Client: The target is a YbaB/EbfC DNA-binding family protein from Pseudonocardiaceae: MASGYNRHMAEPRWDGLLSGDPGQAERGIDDWVEGMRNRADRLKALRDQMEQIRVTETSVNGAVVVTVDSTGSPVDVRFTDRAASVRPDDLGRLFMSTLNAARARIAGEVRAATESQVGDDLPDTRRMVVDAYRDRFGDTPPPAPRARRHVDDDFGDDSYLR

The starting minibinder is: MSEEERRYERIIRRLRRLARYLERIIRGPLPPFLVPDLRRMLPEVRRALPPYSRAYRRYRRRRRR

This is the structural model for those sequences.
């Protein structure tokens, strides 16, 4: 059963719109109002939950730490003492790979928040959120934490993305 | 006051409260992907108000002496 076909409920069912029978009008409108309020509450909760999402990634050599918010915007960047031994061009590439790794995790975080707040009665919202973040940051599951051994790749071509 | 009259008043009041609630959410900071659903919901609530307000006024006129 597709809950999206509740679209005939996008406006109140107007069984008694101009009939002059308030009892019939009230029965339909009460359910509609409650449903609309519930949807609004859950969309607001999703917004609030997403405003708290932070994803932090650390480069494999520990030189760069990037934190992004739910829009993918960096909200913090830190260079550690290890950055002092990295060439500027390599540091730039390391920052971009770390930022992209953080961004790749956003879609998973957003999907989890959306699934916790938006059910079948808002299928268009769920699809639009998931699709927008997949299109912007990728449709791949978030990468594993970058704790695996990759320490020799910070220099040269092997140190790019990943 | 009649039971029917009280029912119309409750409907109108609930619709107005809902519209104000949606307006407050929309005027706050919103991620762009939430805007379309909220912007669709508010006009739907606003469109529901005039028919009920007209029905209430017509009903009330019939009941007055």
């Amino acid at each position: 059963m597709a809950s999206g076909y509740n679209r005939h409920m996008a406006e109140p069912r107007w069984d008694g719109l101009l009939s002059g029978d308030p009892g019939q009008a009230e029965r339909g409108i009460d359910d509609w109002v409650e449903g609309m309020r519930n949807r609004a509450d859950r969309l607001k909760a999703l917004r609030d939950q997403m405003e708290q999402i932070r994803v932090t990634e650390t480069s494999v050599n520990g030189a760069v730490v990037v934190t992004v918010d739910s829009t993918g915007s960096p909200v913090d960047v830190r260079f550690t003492d290890r950055a002092a031994s990295v060439r500027p061009d390599d540091l730039g590439r390391l920052f971009m790979s770390t930022l992209n790794a953080a961004r790749a995790r956003i879609a998973g975080e957003v999907r989890a928040a959306t699934e916790s707040q938006v059910g079948d009665d808002l299928p268009d919202t769920r699809r639009m959120v998931v699709d927008a973040y997949r299109d912007r940051f990728g449709d791949t599951p978030p990468p594993a934490p970058r704790a695996r051994r990759h320490v020799d790749d910070d220099f040269g071509d092997d140190s790019y993305l990943r | 006051m009649s039971e029917e009259e009280r029912r119309y008043e409750r409907i109108i009041r609930r619709l107005r409260r809902l519209a104000r609630y949606l307006e407050r959410i929309i005027r706050g900071p919103l991620p762009p992907f939430l805007v379309p659903d909220l912007r669709r919901m508010l006009p739907e609530v606003r469109r529901a108000l005039p028919p009920y307000s007209r029905a209430y006024r017509r009903y009330r006129r019939r009941r007055r002496r």

Consultant: All structures and outcomes here are computational predictions, judged at the binding interface rather than measured.

Client: In the binder's second helix, Tyr52 rests against the target's Trp14 and Ile29. What does Tyr52Trp do?

Consultant: Predicted affinity is higher, and this candidate becomes the current lead. Trp52 keeps both partners and adds the target's Leu18, Ala25 and Glu26. Its larger ring probably covers this mostly hydrophobic patch more fully.

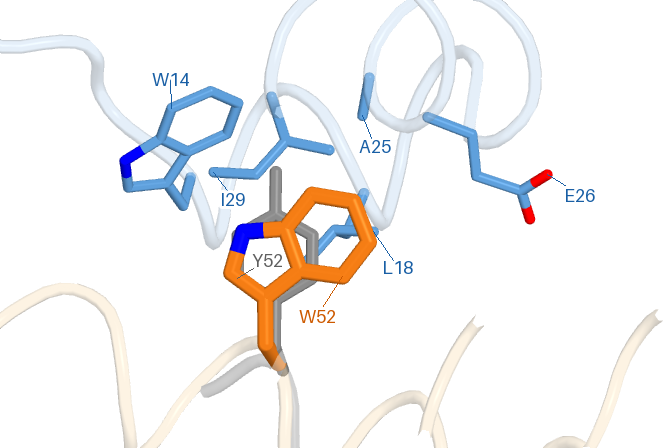
Tyr52Trp beside the target's Trp14, Leu18, Ala25, Glu26 and Ile29, with the old side chain gray, the new one orange and target residues blue. These views use one predicted model apiece and draw its polar contacts as dashes; some don't hold up in repeat predictions, and the text doesn't count them.

Client: What about Tyr8Arg/Leu18Trp/Met41Leu? Tyr8 hydrogen-bonds to the target's Glu26, the binder's Leu18 meets Val33, Met36 and Arg37, and Met41 meets Met36, Arg39 and Ala40.

Consultant: The modelled interface deteriorates sharply, with no reliable binding arrangement. Tryptophan may crowd position 18, but no single substitution can be blamed.

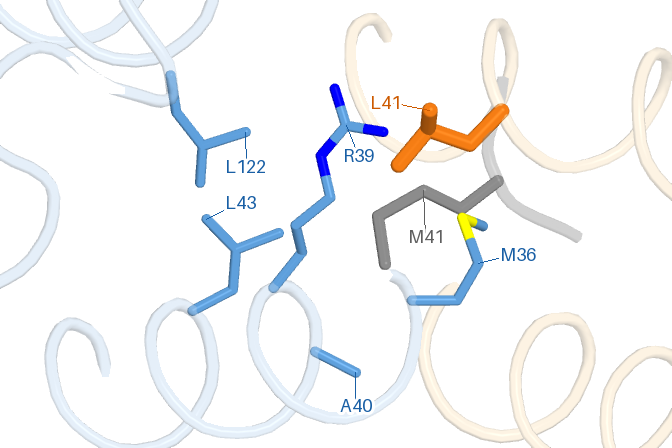
Met41Leu near the target's Met36, Arg39, Ala40, Leu43 and Leu122.

Client: And Trp52Phe, at the ring touching the target's Trp14, Leu18, Ala25, Glu26 and Ile29?

Consultant: That is predicted to diminish binding. Phenylalanine no longer reaches Ala25 or Glu26. Since tyrosine also trails tryptophan, ring size seems to matter here.

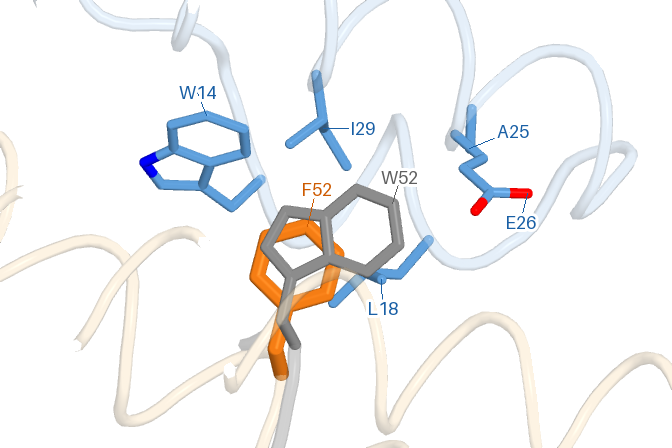
Trp52Phe with the target's Trp14, Leu18, Ala25, Glu26 and Ile29.

Client: How does Leu22Tyr/Ile25Val/Arg47Lys fare? In the first helix, Leu22 grazes the target's Ala40, while Ile25 sits against Ala40 and Lys44. The binder's Arg47 forms a salt bridge with Glu11.

Consultant: This candidate is expected to be a weaker binder. Tyr22 hydrogen-bonds to the backbone of the target's Met36, but Val25 only brushes its partners and Lys47 has no lasting contact. The shorter side chains may cost more than tyrosine adds.

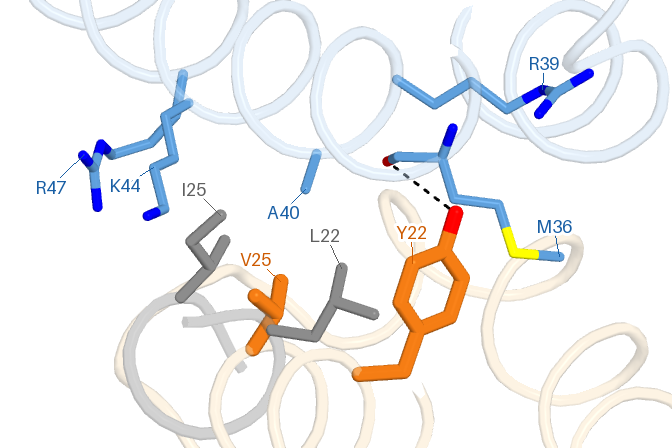
Ile25Val and Leu22Tyr near the target's Met36, Arg39, Ala40, Lys44 and Arg47.

Client: Consider Leu15Phe/Leu34Glu/Ala55Arg. These binder residues touch the target's Val33, Arg47 and Leu18, respectively.

Consultant: Predicted affinity is lower. Phe15 extends to the target's Trp14, Ile29 and Trp32, but Glu34 merely skims Val129 and Arg55 finds no steady partner. Replacing nonpolar contacts with charges plausibly outweighs the added packing.

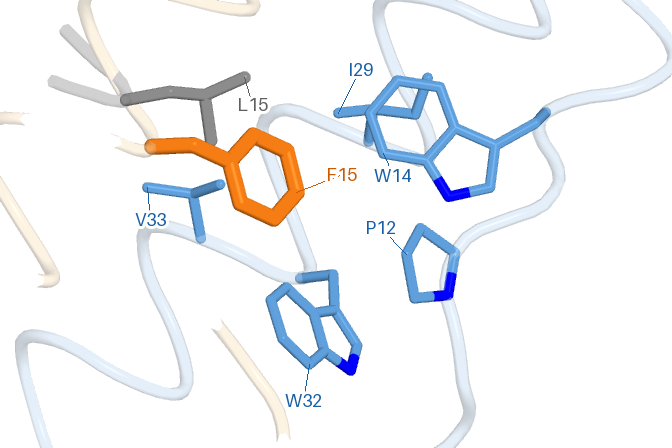
Leu15Phe among the target's Pro12, Trp14, Ile29, Trp32 and Val33.

Client: What of Leu18Ile alone, where the binder lies against the target's Val33, Met36 and Arg37?

Consultant: The modelled interface deteriorates. Isoleucine keeps the same partners, so its contacts don't explain the result. Branching next to the backbone may suit this helical site less well.

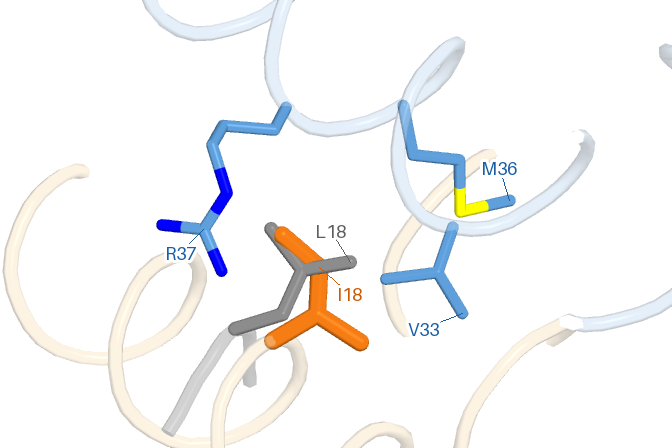
Leu18Ile against the target's Val33, Met36 and Arg37.

Client: Leu34, early in the second helix, leans on the target's Arg47. What happens with Leu34Met?

Consultant: Predicted affinity is about the same, and the current lead stays. Methionine keeps that contact and adds the target's Leu43, suggesting that either nonpolar chain serves.

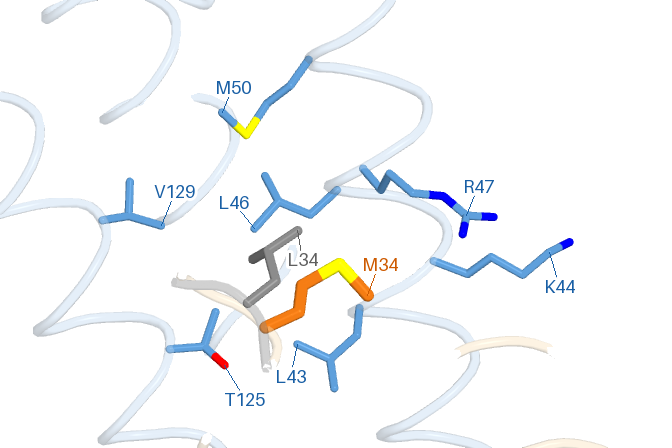
Leu34Met with nearby target residues, including Leu43, Leu46, Arg47 and Val129.

Client: And Tyr8Phe/Gly28His/Leu38Thr? Tyr8 hydrogen-bonds to the target's Glu26, Gly28 in the loop grazes Arg47, and Leu38 contacts Leu43.

Consultant: The combination is predicted to diminish binding. Phe8 trades the hydrogen bond for the target's Leu17 and Leu18, and His28 meets Arg47 and hydrogen-bonds to Glu51. Thr38 hardly reaches Leu43, so lost hydrophobic cover may contribute.

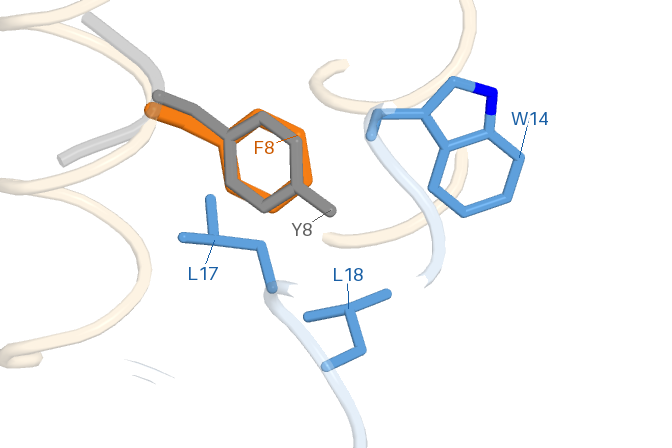
Tyr8Phe near the target's Trp14, Leu17 and Leu18, with the old binder overlaid on the new pose.

Client: How about Leu18Glu, at the binder position facing the target's Val33, Met36 and Arg37?

Consultant: A weaker binder is expected. Glutamate forms a salt bridge with Arg37 but loses Met36, and the binder's Tyr21 loses packing against Ala40 and Asp41. The charge pair apparently cannot replace leucine's fit.

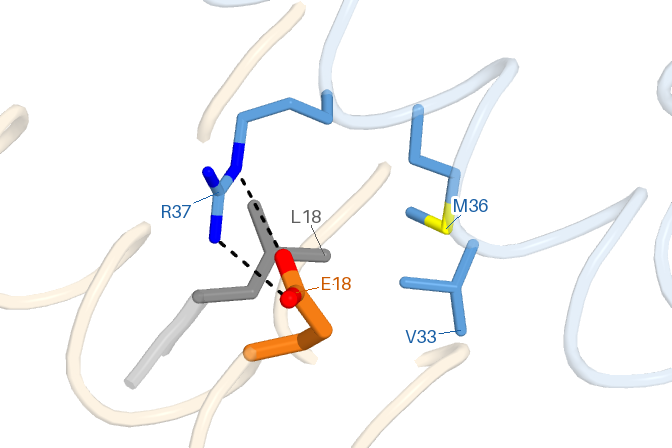
Leu18Glu beside the target's Val33, Met36 and Arg37.

Client: What does Leu38Phe/Glu44Arg/Ala48Phe do? Leu38 touches the target's Leu43, Glu44 and Ala48 both touch Trp32, and Glu44 also lies against the like-charged Glu11.

Consultant: The modelled interface deteriorates. Arg44 pairs with the target's Glu11, Phe38 adds Ala40 and Phe48 adds Trp14, yet the binder shifts and loses packing elsewhere. The added bulk may displace the helix.

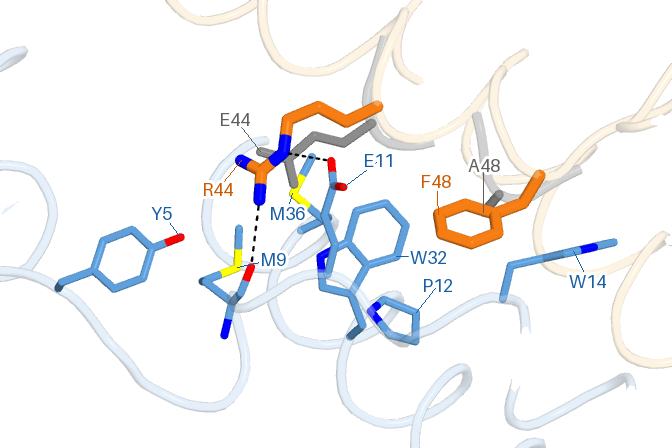
Glu44Arg and Ala48Phe near target residues including Glu11, Trp14, Trp32 and Met36.

Client: Take Phe33Trp/Ala48Leu/Pro51Leu. Phe33 contacts the target's Met50, Met128, Val129, Ala132 and Tyr133, Ala48 meets Trp32, and Pro51 meets Trp14 and Asp15.

Consultant: Here predicted affinity is lower. Leu48 gains the target's Trp14, but Trp33 only skims its patch and Leu51 makes no consistent contact. Tryptophan may be too large to settle there, though its effect is not isolated.

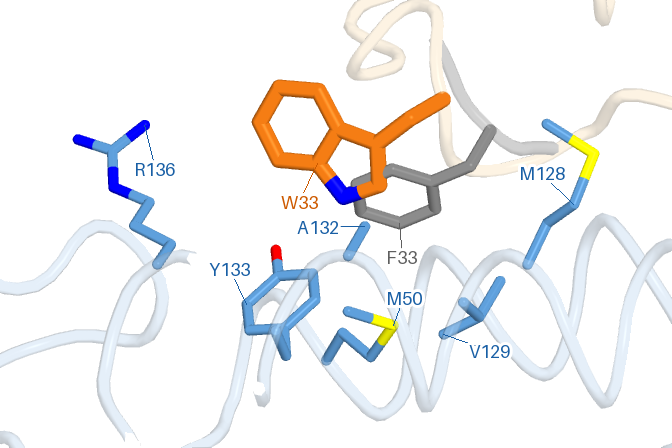
Phe33Trp by the target's Met50, Met128, Val129, Ala132, Tyr133 and Arg136.

Client: What about Ile25Leu, where the binder rests on the target's Ala40 and Lys44?

Consultant: The modelled interface is essentially unchanged, so Ile25 stays. Leucine keeps both contacts, whereas valine scarcely makes them, suggesting that reach matters more than branching.

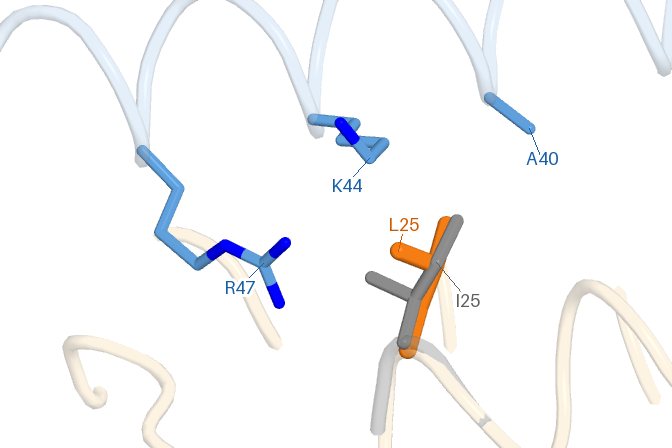
Ile25Leu near the target's Ala40, Lys44 and Arg47.

Client: And Pro29Gln/Phe33Ile/Pro36Trp? The backbone of loop residue Pro29 hydrogen-bonds to the target's Arg47, Phe33 spans Met50 and the patch from Met128 to Tyr133, and Pro36 touches Met128.

Consultant: This candidate is expected to be a weaker binder. Gln29 loses the hydrogen bond, Ile33 keeps only the target's Met128 and Val129, and Trp36 gains no partner. Removing both prolines may also loosen the turn between the helices.

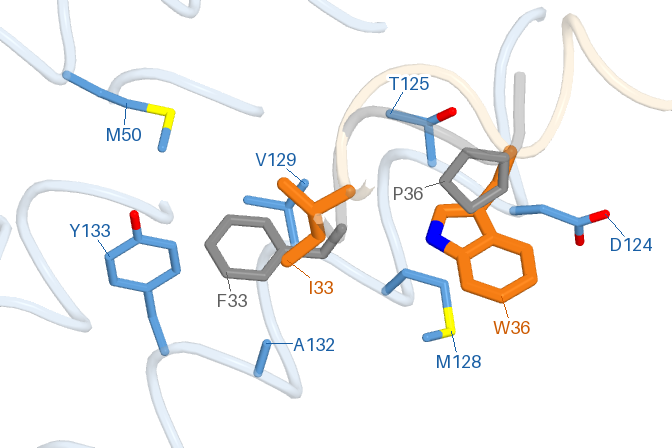
Phe33Ile and Pro36Trp near target residues including Met50, Met128, Val129 and Tyr133.

Client: How does Arg7Phe/Phe33Pro/Pro51Phe fare? The binder's Arg7 forms a salt bridge with the target's Glu26, Phe33 covers Met50 and the Met128 patch, and Pro51 touches Trp14 and Asp15.

Consultant: Together they are predicted to boost binding, and this becomes the current lead. Phe7 lies against the target's Glu26 and Ile29, while the binder's Arg10 takes up a salt bridge to Glu26. Phe51 adds the target's Leu18. Pro33 gives up Met50 but holds Met128, Val129, Ala132 and Tyr133. The rings probably extend hydrophobic cover, and proline suits the start of a helix, but the credit cannot be divided.

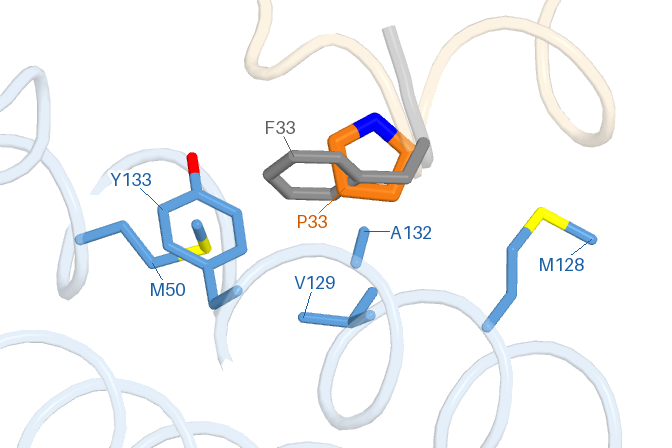
Phe33Pro with the target's Met50, Met128, Val129, Ala132 and Tyr133.

Client: The binder's Arg40 now lies against the target's Arg7, another positive charge. What does Arg40Gly do?

Consultant: Predicted affinity holds level, and Arg40 stays. Glycine has no steady contact, so relief from repulsion may be offset by lost packing.

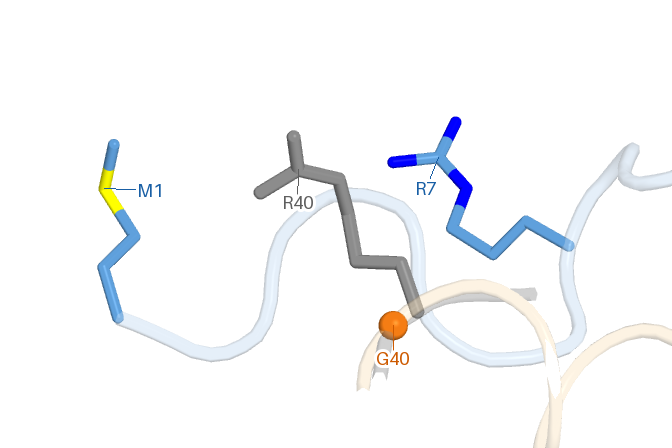
Arg40Gly near the target's Met1 and Arg7.

Client: What of Phe7Lys/Ile11Phe/Phe51Tyr? Phe7 and Ile11 both touch the target's Ile29, Phe7 also meets Glu26, and Phe51 contacts Trp14, Asp15 and Leu18.

Consultant: A much weaker binder is expected, with no dependable pose. Added charge, bulk and a hydroxyl could each disturb the hydrophobic cluster, but the cause is unresolved.

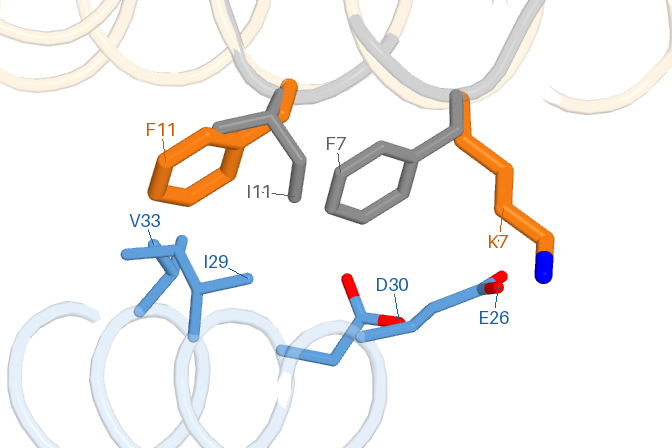
Ile11Phe and Phe7Lys near the target's Glu26, Ile29, Asp30 and Val33, with the variant overlaid on the earlier design's pose.

Client: Which design is best overall?

Consultant: The one carrying Arg7Phe/Phe33Pro/Pro51Phe/Tyr52Trp, whose predicted affinity is far higher than the starting design's, with a confidently modelled interface. Its sequence is: MSEEERFYERIIRRLRRLARYLERIIRGPLPPPLVPDLRRMLPEVRRALPFWSRAYRRYRRRRRR

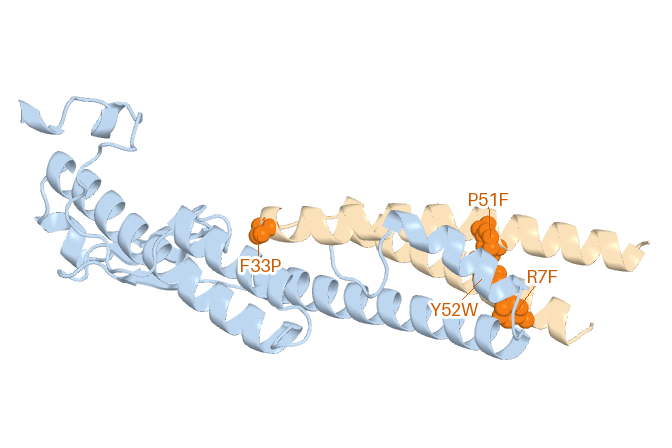
The whole final complex, with the target pale blue, the binder pale orange and side chains differing from the start as orange spheres.

Client: What does this target want from a binder?

Consultant: The predictions favor aromatic cover over the target's Trp14, Leu18 and Ile29. The clearest evidence is for tryptophan at binder position 52, flanked by Phe7 and Phe51, which are supported only as a group with Pro33.

Along the target's helix from Trp32 to Arg47, they favor fitted nonpolar side chains: leucine at binder position 18, isoleucine or leucine at 25, and leucine or methionine at 34. The best design also retains Leu38, Met41 and a small Ala48, and sets Pro33 against the target's patch from Met128 to Tyr133.

Polar contacts border this packing. The binder's Arg10 and Arg14 pair with the target's Glu26, Asp30 and Glu34, its Arg47 pairs with Glu11, and Tyr21 and Asp37 hydrogen-bond to Asp41 and Thr125, respectively.

The predictions argue against a smaller ring at binder position 52, and against isoleucine or glutamate at 18. Less certainly, since these come in combinations, they discourage shortening 25 or 38, enlarging 33 or 48, and putting a charge at 34. A new salt bridge or extra contact does not by itself raise predicted affinity.